Side-chain edits at the interface of a nanobody and an XRE family regulator

A helical leucine, surrounded by aromatic and aliphatic binder side chains, marks the site examined here on an XRE family transcriptional regulator from Lachnospiraceae. All structures and changes in binding are computed predictions, not measurements.

Target sequence: MNNELIAKRLKELRKSFEYTQEFVASYLNIGRQAYSHYETGRNAPTTDTLYKLASLYHIPVNDLLKLLSPHPQETYTTPESNNIASNMLSDFLDYLGNPDNEKKLKMLNRKEKELLFCFEKISTKDQDDILEFIKIKARKK

Starting nanobody: EVQLVESGGGLVQAGESLRLSCAASGSIATALILGWYRQPPGKQREGVAAILSDGTLLYAESVKGRFAISKANAKNTVYLQMNSLRPEDTAVYYCKVWIDGLGYWGQGTQVTVSS

Structure prediction before any mutation:
């Protein structure tokens, strides 16, 4: 069993929530040092421990269980920290929920919906500039 | 018409956690969007977290990594788990659901985080 993938993921999750090892250990009802061994890969978490951690971080337990698999997938790129919806969430949700936009958004994936949302919010001049940048990128491929 | 009732708010210390619930009077299984908003004192209401119909989870930058949105369709309930609370999280929290082309708001629940 390869503990390094799960250990790395647990550390990333804890740091992303700004939790201390002591806090997570307290949630699990274990000592901080025992928890630290999960993050160093010295010990593998039990299935019960993974269910508790998934509950703490509000993720599906399968996101953790798959890291114990003998066929690890390639590392996903870091989730886009520059997701515009994170900074303008109210406006984006209003855009997505507006029935006038239903037809134009129907077949688009999330990135395409976000692109269109942002594009519609900027000036005509900026739209022209963005289109030129996109054309440049498209030609270089 | 769908009615929404938030609960679980209260007064807590910085660093503590709260879990908000939003109970809907009808099915949320076909909702286009399930969302949580908040209105801090003296400020405009702002989006906090959302579940899209394809399961995508969205979070405001200020709560990413600390808050988690979820739902239980069988209970027609949307949840917001709020961890590592800070005084700036103090606000009235509202749920909003988009069903059948209409947006429905809850009445709000107060969350106060003392330093």
């Amino acid at each position: 069993m390869n503990n390094e993938l799960i250990a790395k993921r647990l550390k990333e999750l804890r740091k992303s929530f700004e939790y201390t090892q002591e806090f997570v250990a307290s949630y699990l009802n274990i000592g901080r040092q025992a928890y630290s061994h999960y993050e160093t890969g010295r010990n593998a978490p039990t299935t019960d421990t993974l269910y508790k951690l998934a509950s703490l971080y509000h993720i599906p337990v399968n996101d953790l269980l798959k890291l114990l698999s003998p066929h690890p997938q390639e590392t996903y790129t870091t989730p886009e920290s520059n997701n515009i919806a994170s900074n303008m969430l109210s406006d984006f949700l209003d855009y997505l929920g507006n029935p006038d936009n239903e037809k134009k958004l129907k077949m688009l994936n999330r990135k395409e919906k976000e692109l269109l949302f942002c594009f519609e919010k900027i000036s005509t001049k900026d739209q022209d500039d963005i289109l030129e940048f996109i054309k440049i990128k498209a030609r270089k491929k | 018409e769908v009615q929404l009732v938030e609960s679980g708010g209260g007064l807590v210390q910085a660093g503590e956690s709260l879990r908000l619930s939003c109970a809907a009077s009808g099915s949320i299984a076909t909702a286009l969007i399930l969302g949580w908003y908040r209105q801090p004192p003296g400020k405009q209401r702002e989006g906090v977290a959302a579940i899209l119909s394809d399961g995508t989870l969205l979070y405001a930058e200020s709560v990413k990594g600390r808050f988690a949105i979820s739902k239980a369709n069988a209970k027609n309930t949307v949840y917001l788990q709020m961890n590592s609370l800070r005084p700036e999280d103090t606000a009235v929290y509202y749920c909003k659901v988009w069903i059948d082309g209409l947006g429905y708001w809850g009445q709000g629940t107060q969350v106060t985080v003392s330093s």

Numbering is sequential along each chain and follows no antibody scheme. That target leucine, Leu93, meets binder Ile33, Tyr37, Ala50 and Trp98, while neighbouring target Asp94 forms a salt bridge with binder Lys96. Each mutant is made from, and compared with, the best binder so far, called the reference.

Predicted binding after p.Leu58Asn and p.Tyr59Trp, both in CDR2, deteriorates. Binder Leu58 originally rests against target Leu89 and Phe92, and Tyr59 grazes that leucine. The mutant cannot be placed reliably, so its contacts offer no explanation.

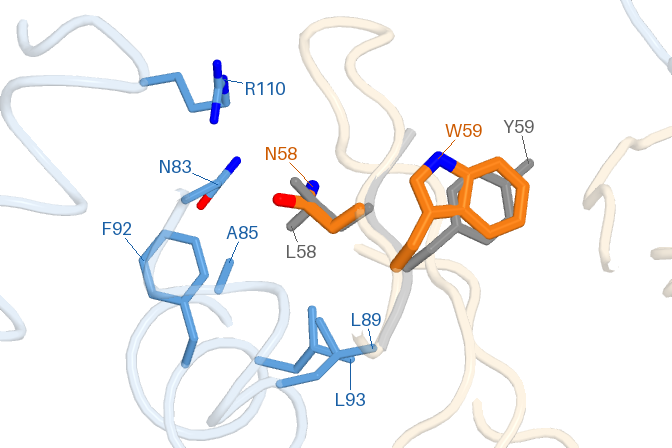
Edits p.Leu58Asn and p.Tyr59Trp on the reference pose, with old side chains gray, new ones orange, and target residues, including Leu89 and Phe92, blue. These views use one predicted model apiece and draw its polar contacts as dashes; the text goes by what most predictions agree on, which may be fewer bonds.

All told, the p.Leu32Phe and p.Ile33Glu mutant is predicted to bind more weakly. Its pose is uncertain, but Ile33 of CDR1 normally lies against target Leu93 and Leu96, where burying a carboxylate would probably be costly.

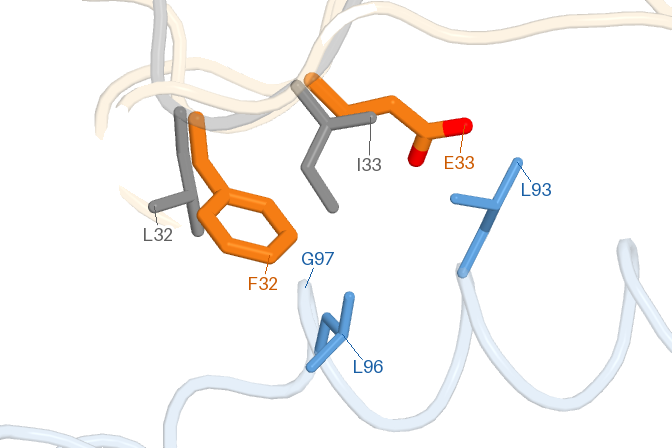
Edits p.Leu32Phe and p.Ile33Glu on the reference pose, beside target Leu93, Leu96 and Gly97.

Pairing p.Leu32Lys with p.Tyr59Trp appears beneficial to modelled binding, and this mutant becomes the reference. Binder Lys32 turns a glancing contact into a hydrogen bond with the backbone of target Leu96. Trp59 lies against target Thr78, Pro79 and Asn83 and hydrogen-bonds to Ser81 and Asn83, suggesting that its broad indole suits this loop. The pose shifts, bringing binder Ile51 and Leu57 onto target Tyr76.

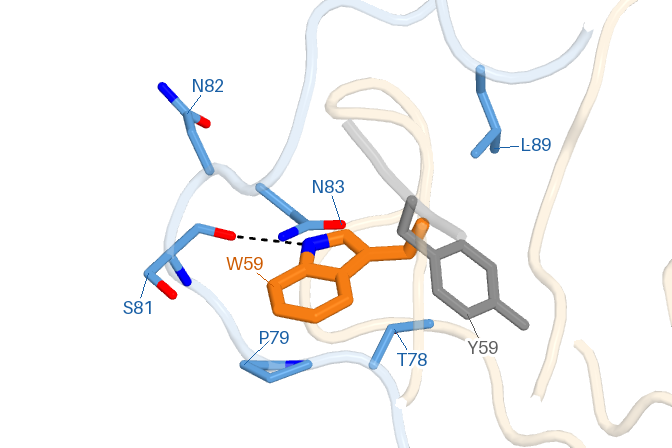
Edit p.Tyr59Trp with target Thr78, Pro79, Ser81 and Asn83.

Computed binding after p.Leu52Tyr and p.Leu58Arg deteriorates sharply, and no dependable pose emerges. The replaced leucines cover target Leu89, Phe92 and Leu96, and binder Leu58 also touches target Arg110, so crowding and charge repulsion are both plausible.

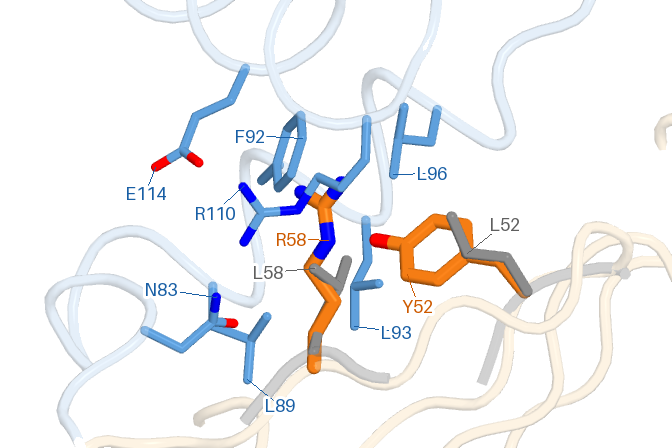
Edits p.Leu52Tyr and p.Leu58Arg on the reference pose, near target Phe92, Leu96 and Arg110.

The p.Asp54Tyr and p.Leu57Asn mutant is expected to bind more weakly. Binder position 54 stays peripheral, whereas Asn57 gives up the leucine's packing against target Tyr76 and Thr78. In the shifted pose, binder Ile51 and Trp59 also lose contacts, suggesting that these neighbours depend on one another.

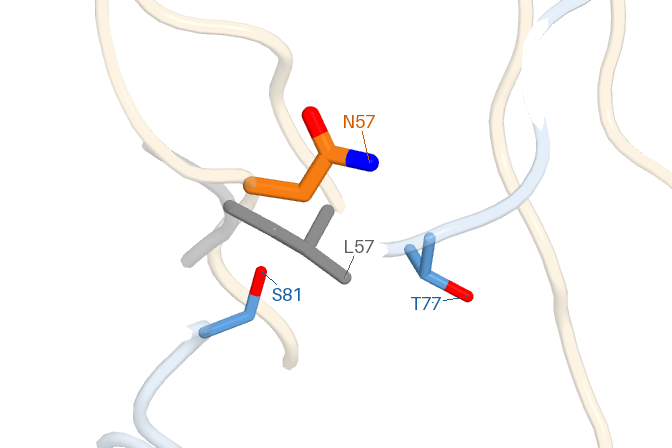
Edit p.Leu57Asn near target Thr77 and Ser81, with the old binder overlaid on the new pose.

Together, p.Ile51Val and p.Thr56Trp appear beneficial to predicted binding, and both are carried forward. Val51 retains the contact with target Tyr76. Where threonine met only target Arg110, Trp56 also reaches Phe92, Leu96, Lys113 and Glu114, probably burying the nonpolar stems of the charged residues. Binder Asp54 gains a salt bridge to Arg110. Neither edit is tested alone.

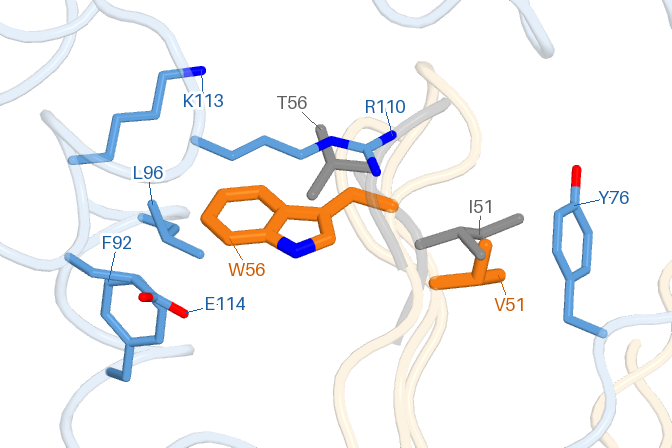
Edits p.Ile51Val and p.Thr56Trp with target Tyr76, Phe92, Arg110 and Lys113.

Modelled binding after p.Leu52Ile, p.Gly55Glu and p.Trp56Ile deteriorates greatly. Isoleucine presumably cannot span the surface from target Phe92 to Glu114 as tryptophan does, but without a trustworthy pose the cause remains open.

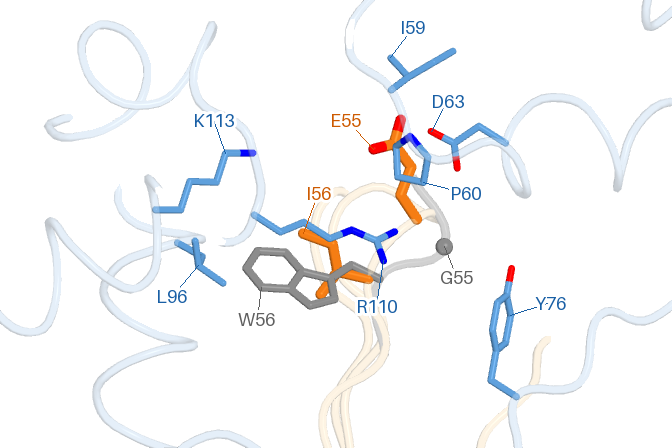
Edits p.Gly55Glu and p.Trp56Ile on the reference pose, near target Tyr76, Arg110 and Lys113.

The p.Asp54Arg and p.Trp56Gln mutant is predicted to bind far more weakly. Charge reversal removes the salt bridge to target Arg110, and Gln56 keeps only that arginine among the tryptophan's partners. The binder shifts, and its Val51 and Leu57 leave target Tyr76.

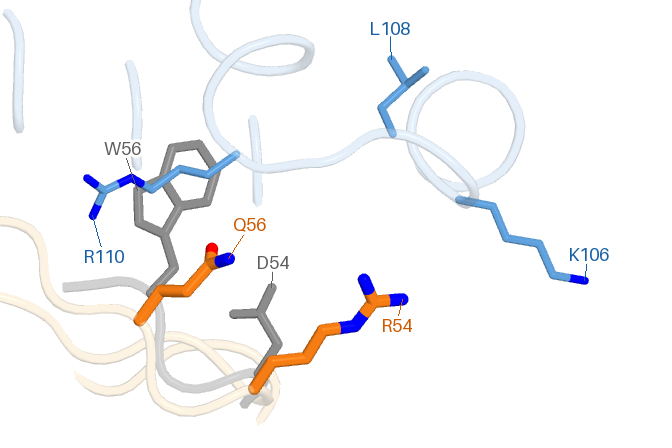
Edits p.Asp54Arg and p.Trp56Gln near target Lys106 and Arg110, with the old binder overlaid on the new pose.

Combining p.Ser53Arg, p.Gly55Asp and p.Leu57Asn appears detrimental to computed binding. Binder position 53 has no stable partner before or after, and Asp55 only brushes the target. Asn57 again abandons target Tyr76 and Thr78, consistent with a preference for a larger, nonpolar side chain there.

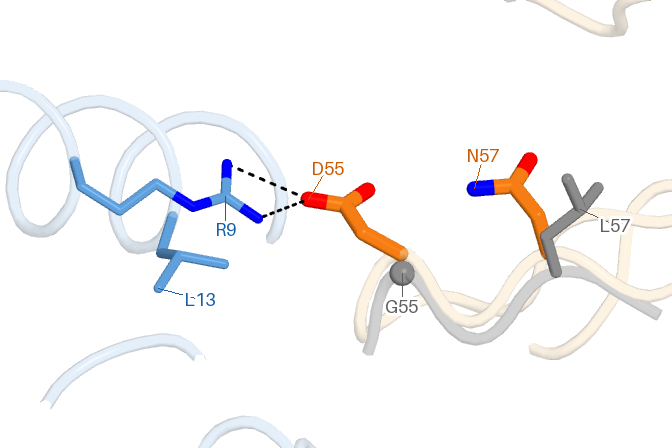
Edits p.Gly55Asp and p.Leu57Asn near target Arg9 and Leu13, with the old binder overlaid on the new pose.

Predicted binding after p.Ala50Leu and p.Leu57Ile falls steeply, leaving the pose unresolved. Binder Ala50 sits against target Leu93, perhaps without room for leucine, while a β-branched Ile57 may fit target Tyr76 poorly despite being nonpolar.

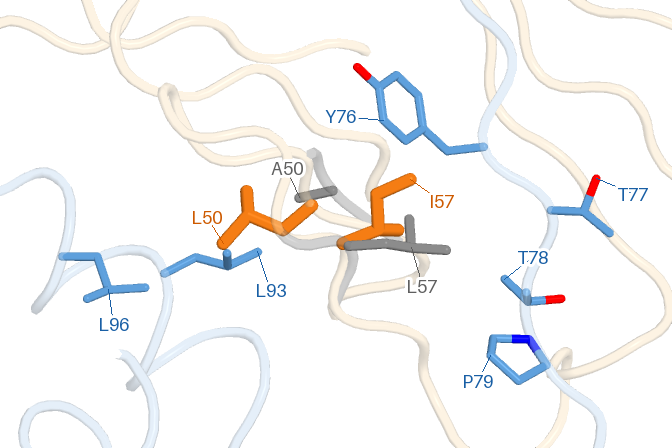
Edits p.Ala50Leu and p.Leu57Ile on the reference pose, beside target Tyr76, Thr78 and Leu93.

Overall, the p.Gly55Pro and p.Leu58Phe mutant is expected to bind more weakly. Phe58 extends beyond target Phe92 to Asn82, Leu89 and Leu93, but the binder moves, its Val51 and Leu57 trading target Tyr76 for target His58, which Pro55 also meets. Proline may distort a turn that glycine accommodates.

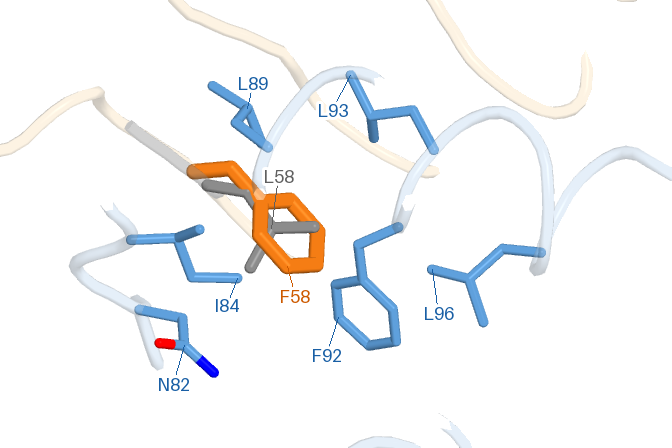
Edit p.Leu58Phe among target Leu89, Phe92 and Leu93, with the old binder overlaid on the new pose.

Jointly, p.Leu52Glu, p.Trp56Met and p.Leu58Ile appear strongly detrimental to modelled binding. Glu52 exchanges packing against target Leu96 for a salt bridge with Lys113, and Ile58 adds target Leu89 and Leu93. These gains seemingly fail to compensate, as Met56 retains only target Arg110 and binder Asp54 loses its salt bridge.

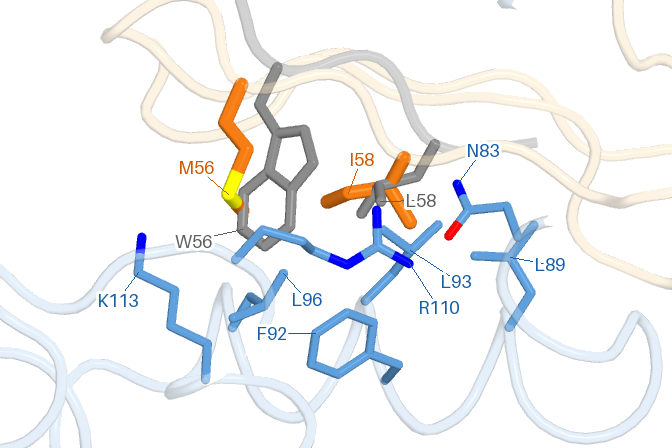
Edits p.Trp56Met and p.Leu58Ile with target Leu89, Phe92, Leu93 and Arg110.

Computed binding after p.Trp56Gln and p.Leu58Gln deteriorates severely. Gln58 keeps target Phe92 and adds Leu93, but Gln56 touches only target Arg110, and binder Asp54 again loses its salt bridge. The indole may help hold that charge pair in place.

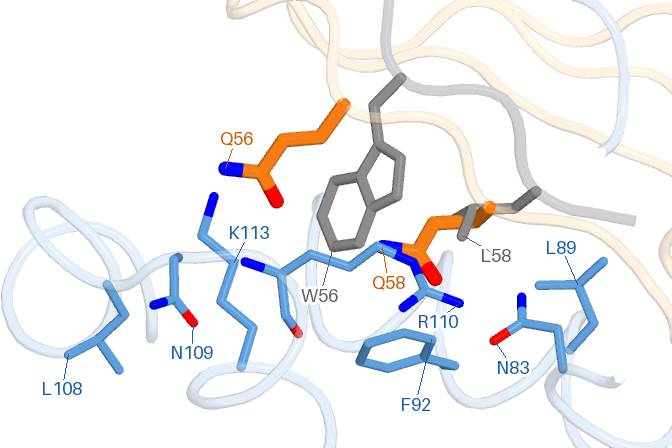
Edits p.Trp56Gln and p.Leu58Gln with target Phe92, Arg110 and Lys113.

The p.Leu57Phe and p.Leu58Pro mutant is predicted to bind more weakly. Phe57 preserves the contacts with target Tyr76 and Thr78 and adds Thr77. However, Pro58 meets target Leu89 instead of Phe92, and binder Leu52 leaves target Leu96, possibly because proline strains the backbone.

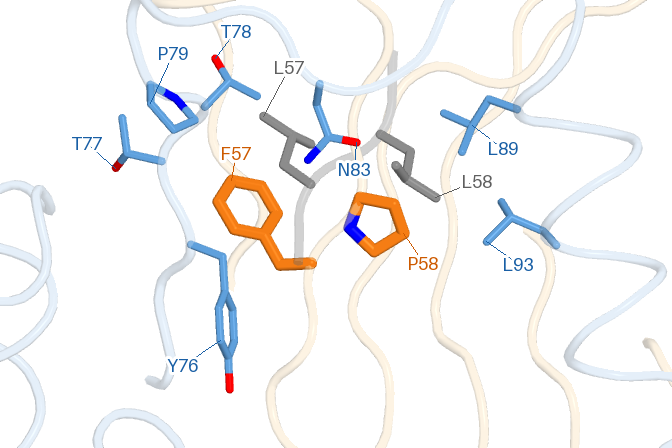
Edits p.Leu57Phe and p.Leu58Pro with target Tyr76, Thr77, Thr78 and Leu89.

The reversions p.Trp56Thr and p.Trp59Tyr appear highly detrimental to predicted binding. Thr56 holds only target Arg110, Tyr59 releases the target loop from Thr78 to Asn83, and the pose shifts. Since binder Lys32 and Val51 remain, the comparison supports the importance of the tryptophans as a pair.

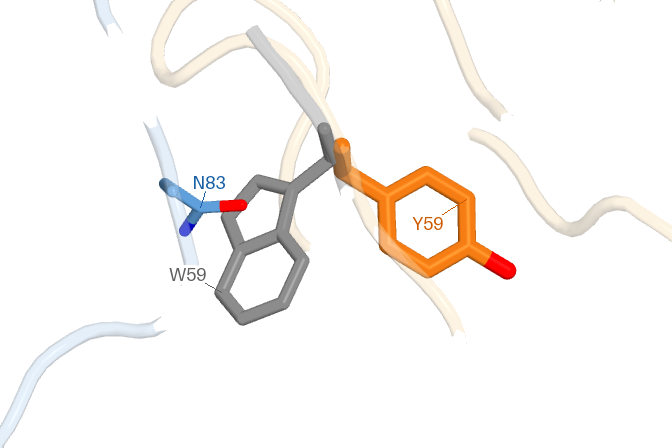
Edit p.Trp59Tyr near target Asn83, with the old binder overlaid on the new pose.

Modelled binding after p.Leu58Asn, p.Ile99Lys and p.Leu102Gly improves, giving a new reference. Asn58 stays against target Phe92 and adds a hydrogen bond to Asn83. Binder positions 99 and 102, in CDR3, make no lasting contact before or after, although indirect effects are possible. Asn58 with Trp59 fared worse in the starting binder, so its value probably depends on the other edits.

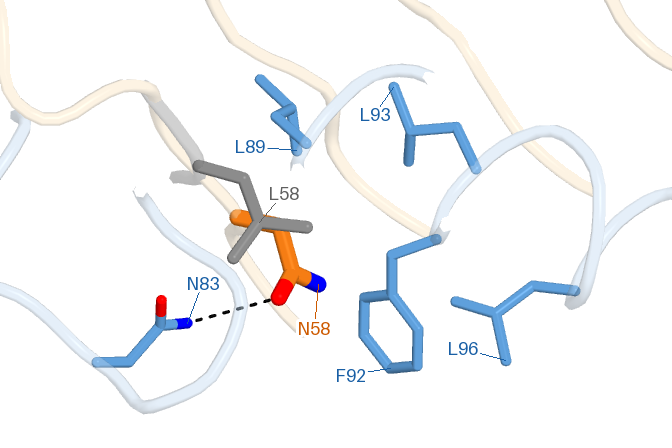
Edit p.Leu58Asn with target Asn83, Leu89 and Phe92.

This last mutant is the best overall and is predicted to bind far better than the start. It carries p.Leu32Lys, p.Ile51Val, p.Thr56Trp, p.Leu58Asn, p.Tyr59Trp, p.Ile99Lys and p.Leu102Gly.

Final sequence: EVQLVESGGGLVQAGESLRLSCAASGSIATAKILGWYRQPPGKQREGVAAVLSDGWLNWAESVKGRFAISKANAKNTVYLQMNSLRPEDTAVYYCKVWKDGGGYWGQGTQVTVSS

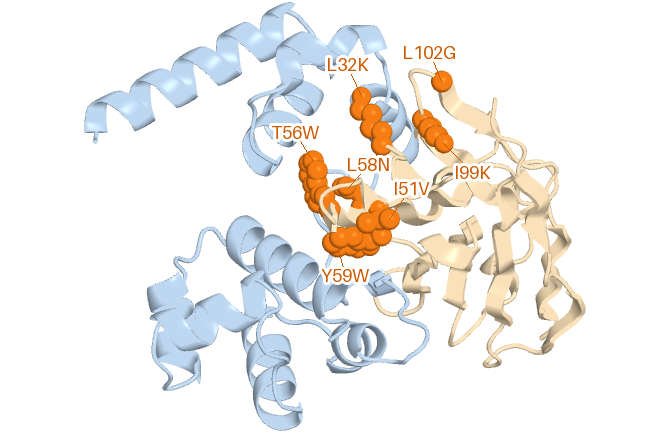
The final complex, with the target pale blue, the binder pale orange and side chains that differ from the start as orange spheres.

The predictions favour an interface centred on CDR2, with binder Trp56 between target Phe92 and the Arg110 helix, Trp59 along the target's Thr78 to Asn83 loop, and an acidic residue at binder position 54 facing Arg110. Aliphatic residues at binder positions 51 and 57 cover target Tyr76, while framework residues 67, 69 and 71 pair their backbones with target Thr78, Tyr76 and Glu74. Binder Ile33, Tyr37, Ala50, Leu52 and Trp98 provide a nonpolar surface for target Leu93 and Leu96, flanked by polar bonds from binder Lys32, Asn58 and Lys96. Because every mutant combines edits, the cautions are provisional: the predictions disfavour replacing Trp56 with smaller side chains, replacing Leu52, Gly55 or Leu57, enlarging Ala50, and placing an acid at binder position 33.